The starting design was a 124-residue nanobody (VHH) against a nuclear transport factor 2 family protein from Halobacteria.

Target sequence: MERDLVDVVWDALHERVGDDLRTVVQYDASSSAVKFRPDVRERYDLDERQQILDDAIVQQLSFSDQGSVFKTGDLKSFVRVFDEAWVLTWREPSNVKAGFLVSIQRDGEIATMEDVEYCIQYLDEEIEPRL

Starting design: EVQLVESGGGLVQPGGSLRLSCAASGFAISDGDSSWVRQAPGKGLEWIGRIVSSGRTYYNPSLKSLVTISRDNSKNTLYLQMNSLRAEDTATYYCAKIIPVGEDEDRETFSIYWGQGTTVTVSS

Predicted complex (target, then binder):
Amino acid sequence: MERDLVDVVWDALHERVGDDLRTVVQYDASSSAVKFRPDVRERYDLDERQQILDDAIVQQLSFSDQGSVFKTGDLKSFVRVFDEAWVLTWREPSNVKAGFLVSIQRDGEIATMEDVEYCIQYLDEEIEPRL
Amino acid sequence: EVQLVESGGGLVQPGGSLRLSCAASGFAISDGDSSWVRQAPGKGLEWIGRIVSSGRTYYNPSLKSLVTISRDNSKNTLYLQMNSLRAEDTATYYCAKIIPVGEDEDRETFSIYWGQGTTVTVSS
């Protein structure tokens, strides 16, 4: 990655949602970096953690085929809602091979959907200009 | 040195079939996951599918009826079989490989290797 921001993003989002922050993945065309909350990391062996990275890349690559049927502008991000987590996929607008994946505890004590929207806005406003 | 080289692209008529190859060197194609990705002119990248170390395959749901991923470990080569090709399948096709390069207590890093791409044109 030309600029590795995974630690910066982790710290900022952790300040917002605390221990509900599960995973931050940053990737581009040639590399990736990932941070896990320690207990989340312990749930997966190395091959399974690599599959989480593969999922982040796969979801980002499939992102562009979700057409703008709704006439509401470009697709910015999307959120998969699981029983225990929200999984946010955020694409760098100028580089379709790059982006972030953020996983936040849905059944935790702190985070709400408002905080997921905060994460999107943070990436749009603070991280995108630095990419 | 890790290297991926795609081949087998070219001009094909609508309804036709084509098999693309991705020759790997510097690592065994059976180690970890390998993927196929395409980029149509003027569009973003589209994931086609992957094959994992066990040989299990996963596909983009919109393409799974049209494509088959396989590999030949003795030739260290990944394959993409495409059938019933349409004009919208015109694209540059890439193979890709993710390789771990670092692990600290609180973060992991990976390198992503891409081939040069092979171009498929579907035209009457």

CDR3 lay along a target strand, with binder E108, F110 and I112 making backbone hydrogen bonds to target V34, S32 and S30. Salt bridges flanked this pairing, while CDR1 and CDR2 met a helix at target D54 and the framework rested on target V58 and L61. Numbering runs sequentially along each chain, not by an antibody scheme. All structures and binding outcomes were computed, and none was measured.

## Step 1: R107Y+I112E

Binder R107 formed salt bridges with target D4 and D7, and binder I112 lay against target S30 and S31. The double variant was predicted to bind less strongly than the starting design, which remained the baseline. It could not be placed reliably on the target, so contacts could not explain the loss.

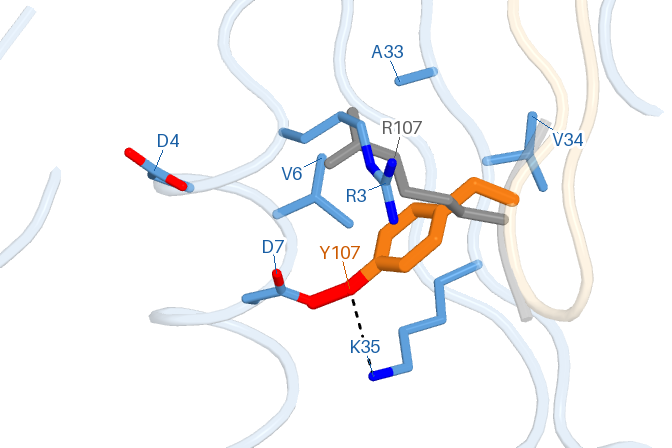
R107Y near target D4, D7 and K35, with the old side chain in gray, the new one in orange and target residues in blue. The close-ups each come from a single predicted structure, whose polar contacts are dashed; a bond that most other predictions lack is treated as absent in the text.

## Step 2: D33L

In CDR1, binder D33 pressed against target D54, putting two negative charges together. Once D33L was introduced, the modelled interaction strengthened greatly, and the variant became the baseline. Leucine contacted target Q50, Q51 and D54, and binder S35 gained a hydrogen bond to that aspartate. The replacement probably both relieved repulsion and fitted the helix surface better.

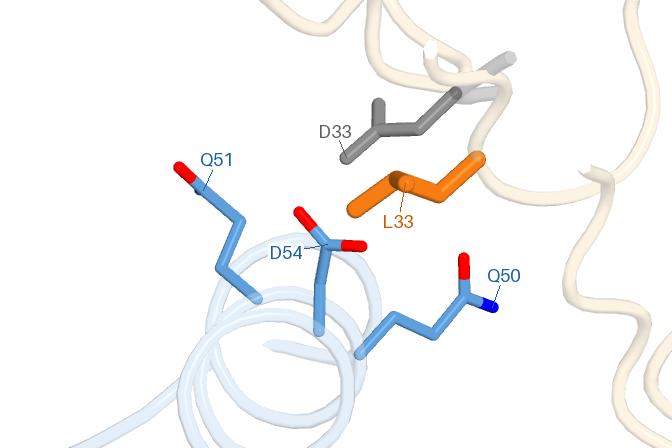
D33L beside target Q50, Q51 and D54.

## Step 3: T109N

Binder T109, in CDR3, rested on target A33. Relative to the baseline, T109N made a roughly equivalent binder in the prediction and was not kept. Asparagine only grazed target S32 and A33, suggesting that threonine's contact had contributed little.

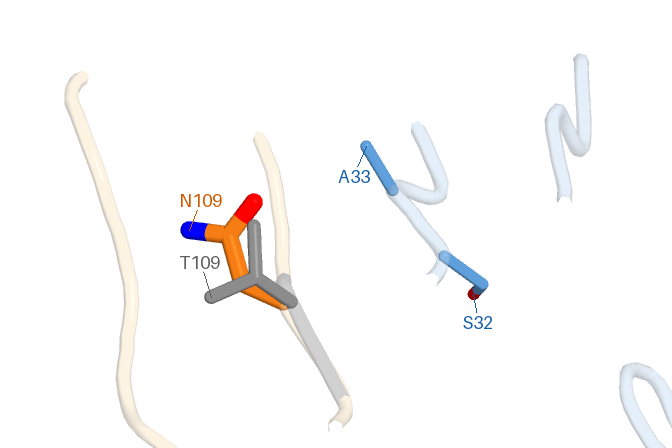
T109N beside target S32 and A33.

## Step 4: L33Y

Binder L33 sat against target Q50, Q51 and D54. The L33Y variant performed worse than the baseline in predicted binding, so leucine stayed. Tyrosine hydrogen-bonded to the backbone of target Q50 but lost the packing against Q51, and binder I98 lost its contact with target D54. The ring may have been too bulky here.

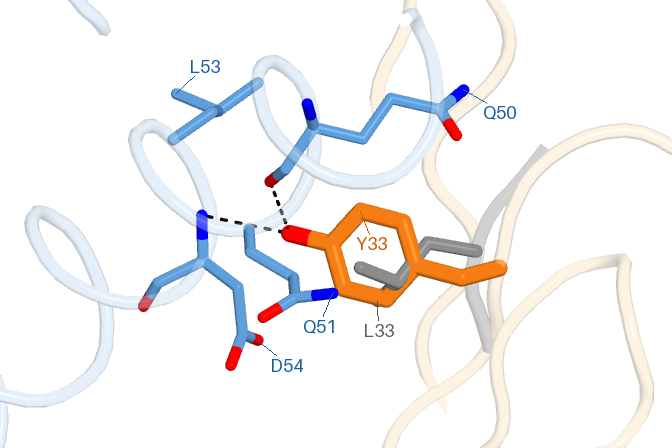
L33Y with target Q50, Q51, L53 and D54.

## Step 5: T109L+S111E

In CDR3, binder T109 touched target A33, while binder S111 only brushed target S30 and S31. T109L+S111E seemed to help computed binding, and both replacements entered the baseline. Leucine reached target R3 as well as A33, whereas glutamate stayed at the margin. The larger nonpolar side chain offered a plausible explanation, but this step did not separate the two replacements.

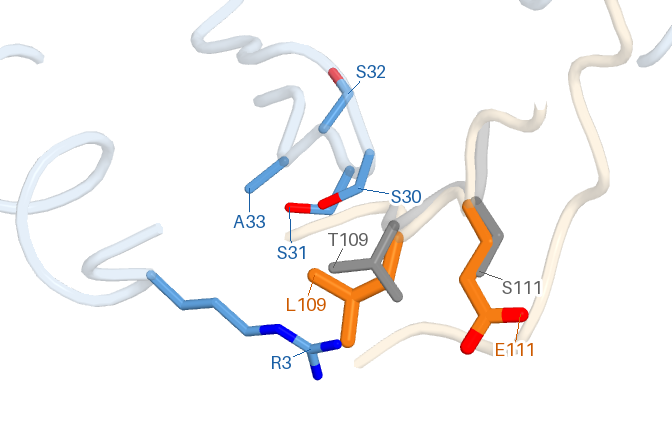
T109L+S111E with target R3 and S30 through A33.

## Step 6: V52Q

Binder V52, in CDR2, leaned on the helix at target D47 and Q51. V52Q seemed to diminish predicted affinity and was dropped. Glutamine hydrogen-bonded to target Q51 but no longer covered D47, and binder Y58 lost its contact with target Q51. The new polar bond apparently did not make up for the lost packing.

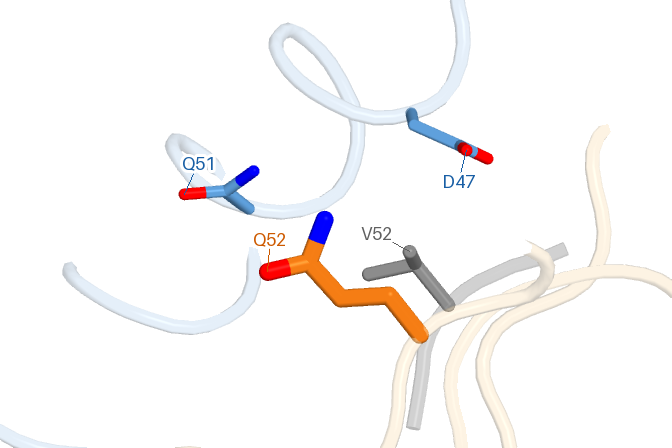
V52Q beside target D47 and Q51.

## Step 7: D106Y

Binder D106, in CDR3, had only slight contact with target V34 and K35. The D106Y variant was predicted to bind less strongly than the baseline and was set aside. Tyrosine also made little contact, and binder L109 lost touch with target R3. Removing a negative charge near target K35 may have mattered, but the contacts gave no clear explanation.

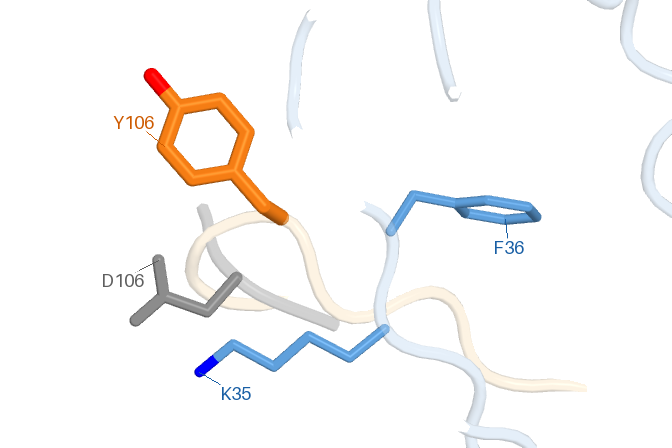
D106Y near target K35 and F36.

## Step 8: I98K

At the base of CDR3, binder I98 lay against target L53 and D54. With I98K introduced, the modelled interaction weakened sharply, and isoleucine was retained. Lysine touched the same residues and even formed a salt bridge with target D54. Stripping water from a charged group beside a leucine probably cost more than that bridge returned.

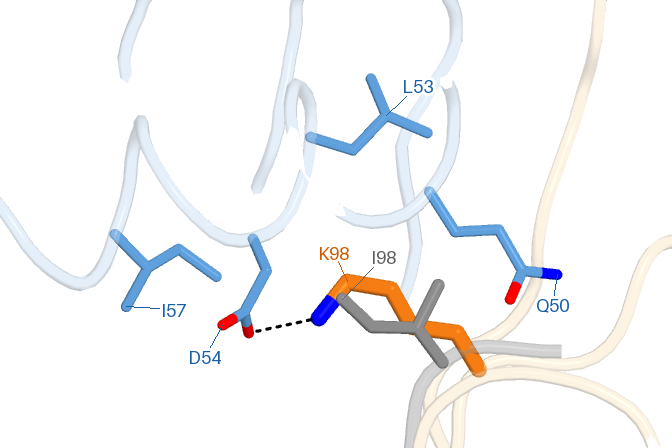
I98K among target Q50, L53, D54 and I57.

## Step 9: G32E+R107Y

Binder G32, in CDR1, hardly reached target Q50, while binder R107 paired with target D4 and D7 and lay against V6 and K35. G32E+R107Y made a far poorer predicted binder than the baseline and was discarded. Glutamate added no real contact, and tyrosine settled on target R3 and A33 without the salt bridges. Losing arginine was the likelier cause, though it was not replaced alone.

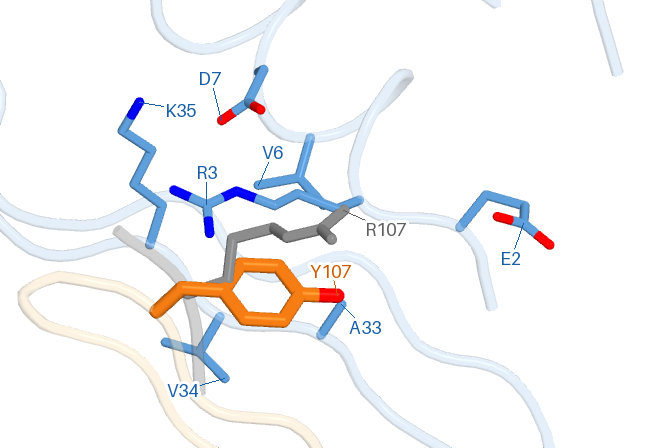
R107Y with target R3, V6, D7, A33 and K35.

## Step 10: V52I

Binder V52 still covered target D47 and Q51. In computed binding, the V52I variant performed about on par with the baseline, which kept valine. Isoleucine touched the same two residues, while hydrogen bonding to target D47 passed from binder S54 to S53. Either branched, nonpolar side chain appeared to suit the site.

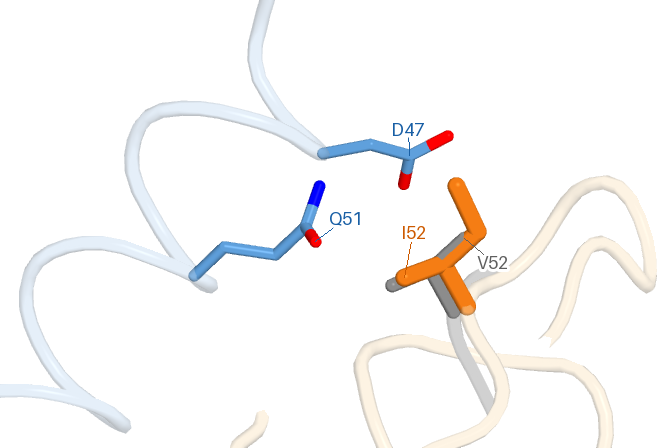
V52I beside target D47 and Q51.

## Step 11: G32R+F110E

Binder G32 lay at the edge of target Q50, and binder F110 spanned strand and helix, touching target S32, V34, Q50 and L53. G32R+F110E seemed to hurt predicted binding badly and was not kept. Arginine reached target L46 and Q50. Glutamate preserved the backbone pairing and hydrogen-bonded to target Q50, but its packing shrank to L53 alone. A charge in place of the ring probably suited this partly nonpolar site poorly, although G32R could have contributed.

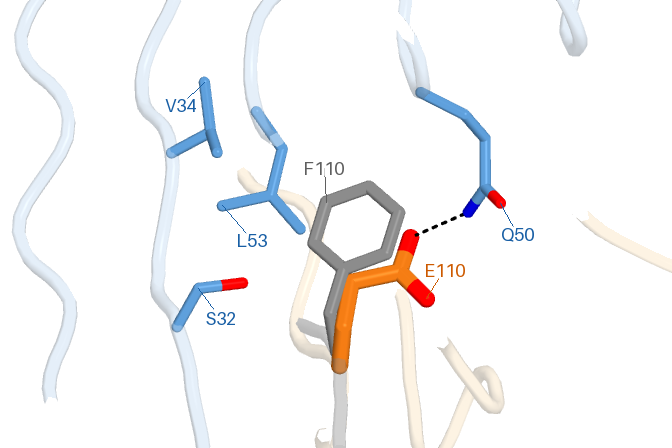
F110E among target S32, V34, Q50 and L53.

## Step 12: E108W

Binder E108 formed salt bridges with target R41 and R49 and touched F36. E108W seemed to lower modelled affinity, so glutamate stayed. Tryptophan kept the backbone bond to target V34 and lay against F36, Y44 and R49. Its broad surface apparently could not make up for the lost charge pairing.

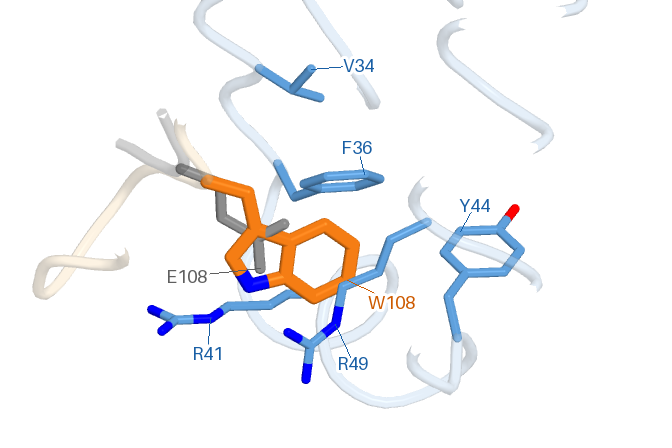
E108W with target V34, F36, R41, Y44 and R49.

## Step 13: E108I+F110L

Binder E108 engaged target R41 and R49, while binder F110 sat between target V34 and L53. The E108I+F110L variant was predicted to bind far less strongly than the baseline and was dropped. Both backbone bonds survived, but isoleucine could form no salt bridges, and leucine's packing was confined to target L53. Strand pairing alone thus seemed insufficient, though each replacement's share of the loss was unknown.

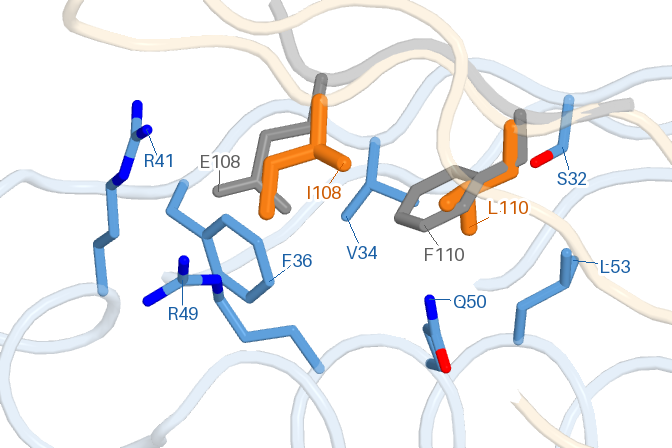
E108I+F110L with target S32, V34, R41, R49 and L53.

## Step 14: R50H

In CDR2, binder R50 hydrogen-bonded to target Q51 and formed a salt bridge with target D54. Once R50H was introduced, the predicted interaction strengthened, and the replacement joined the baseline. Histidine hydrogen-bonded to both residues. Binder W47, in the framework, gained a hydrogen bond to target D54 and shifted from target V58 to Q59. The shorter side chain may have made room for a polar network worth more than the salt bridge.

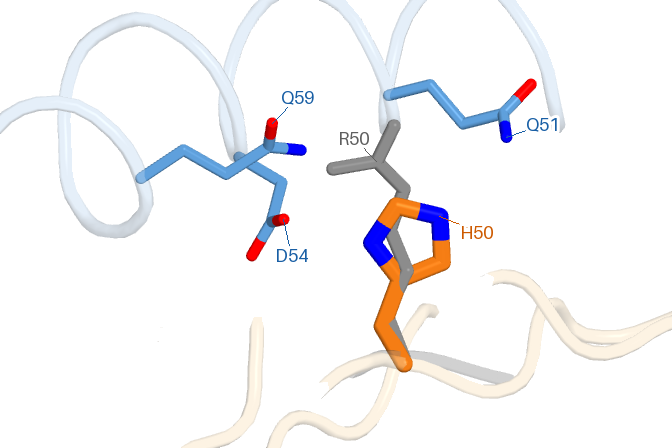
R50H with target Q51, D54 and Q59.

## Step 15: L109S

Binder L109 rested on target A33. Relative to the baseline, L109S made a poorer binder in the prediction, and leucine was retained. Serine merely skimmed target S32, and the neighbouring binder residues R107 and E108 lost some packing. Leucine probably helped seat this stretch of CDR3 in a way that smaller, polar side chains did not.

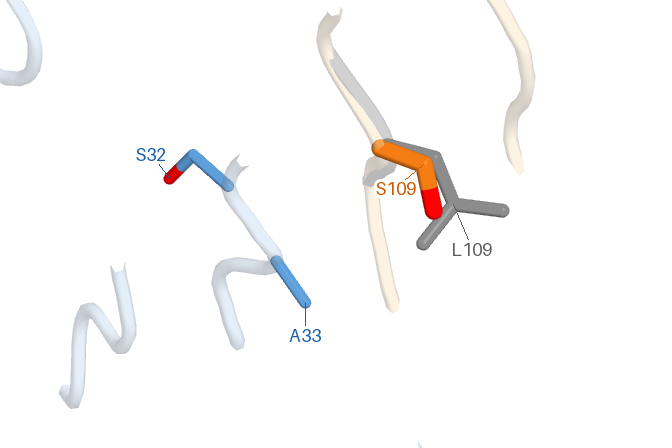
L109S beside target S32 and A33.

## Step 16: E108K

Binder E108 lay against target F36 and paired with target R41 and R49. The E108K variant performed far worse than the baseline in predicted binding and was discarded. No dependable bound structure emerged, so lysine's contacts were unknown. Repulsion from the two arginines was the likely cause.

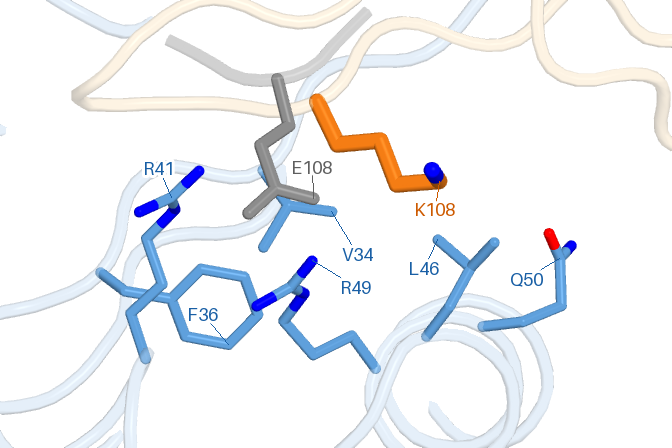
E108K near target V34, F36, R41 and R49.

## Step 17: L33N

Binder L33 covered target Q50, Q51 and D54. L33N seemed to hurt computed binding severely, so the baseline stood. Asparagine held on to target Q50 only, and hydrogen bonds were lost from binder W47 to target D54 and from binder H50 to target Q51. Since asparagine is neutral and close to leucine in size, the position appeared to need nonpolar packing as well as the absence of a negative charge.

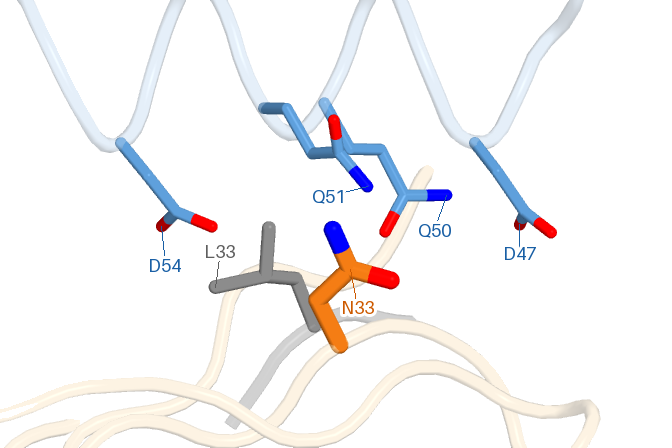
L33N with target D47, Q50, Q51 and D54.

## Step 18: L33N+V52H

Binder L33 and V52 both touched target Q51, with the leucine also on target Q50 and D54 and the valine on target D47. L33N+V52H seemed to diminish predicted affinity greatly and was not kept. Asparagine retained only target Q50, and histidine only target D47. L33N alone had already caused a large loss, so the effect of V52H remained unclear.

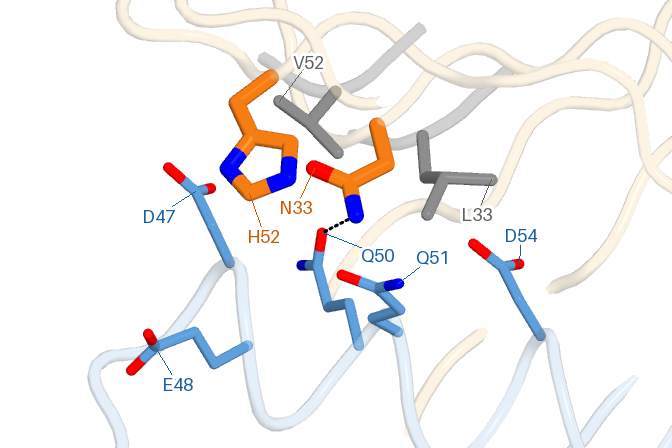
L33N+V52H with target D47, E48, Q50, Q51 and D54.

## The final design

The best design was the baseline set in step 14, carrying D33L+R50H+T109L+S111E. It was predicted to bind far better than the starting design, and its interface was modelled with confidence.

Final sequence: EVQLVESGGGLVQPGGSLRLSCAASGFAISDGLSSWVRQAPGKGLEWIGHIVSSGRTYYNPSLKSLVTISRDNSKNTLYLQMNSLRAEDTATYYCAKIIPVGEDEDRELFEIYWGQGTTVTVSS

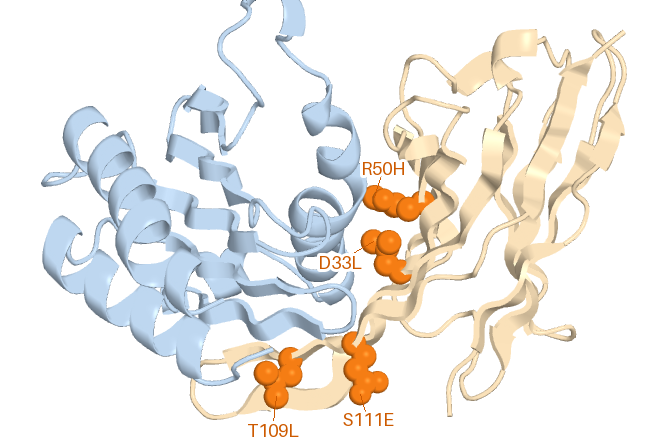
The whole final complex, with the target in pale blue, the binder in pale orange and side chains that differ from the start as orange spheres.

## What this target wants from a binder

Along the target strand, the predictions favored CDR3 backbone pairing supported by matching side chains. These were glutamate at binder position 108 for target R41 and R49, and leucine at 109 over target A33. They also appeared to favor arginine at binder position 107 near target D4 and D7, and phenylalanine at 110 between target V34 and L53, although those two were replaced only in combination with other positions.

On the target helix, the predictions favored nonpolar packing from binder L33, I98 and either valine or isoleucine at 52. Histidine was preferred to arginine at binder position 50, where it joined binder S35 and W47 in hydrogen bonding to target D54.

The binder choices to avoid, by these predictions, were an acidic, polar or bulky aromatic residue at 33, glutamine at 52, lysine at 98, tyrosine at 106, serine at 109, and any loss or reversal of the negative charge at 108. A new hydrogen bond or salt bridge generally did not repay the loss of a well-fitted nonpolar side chain.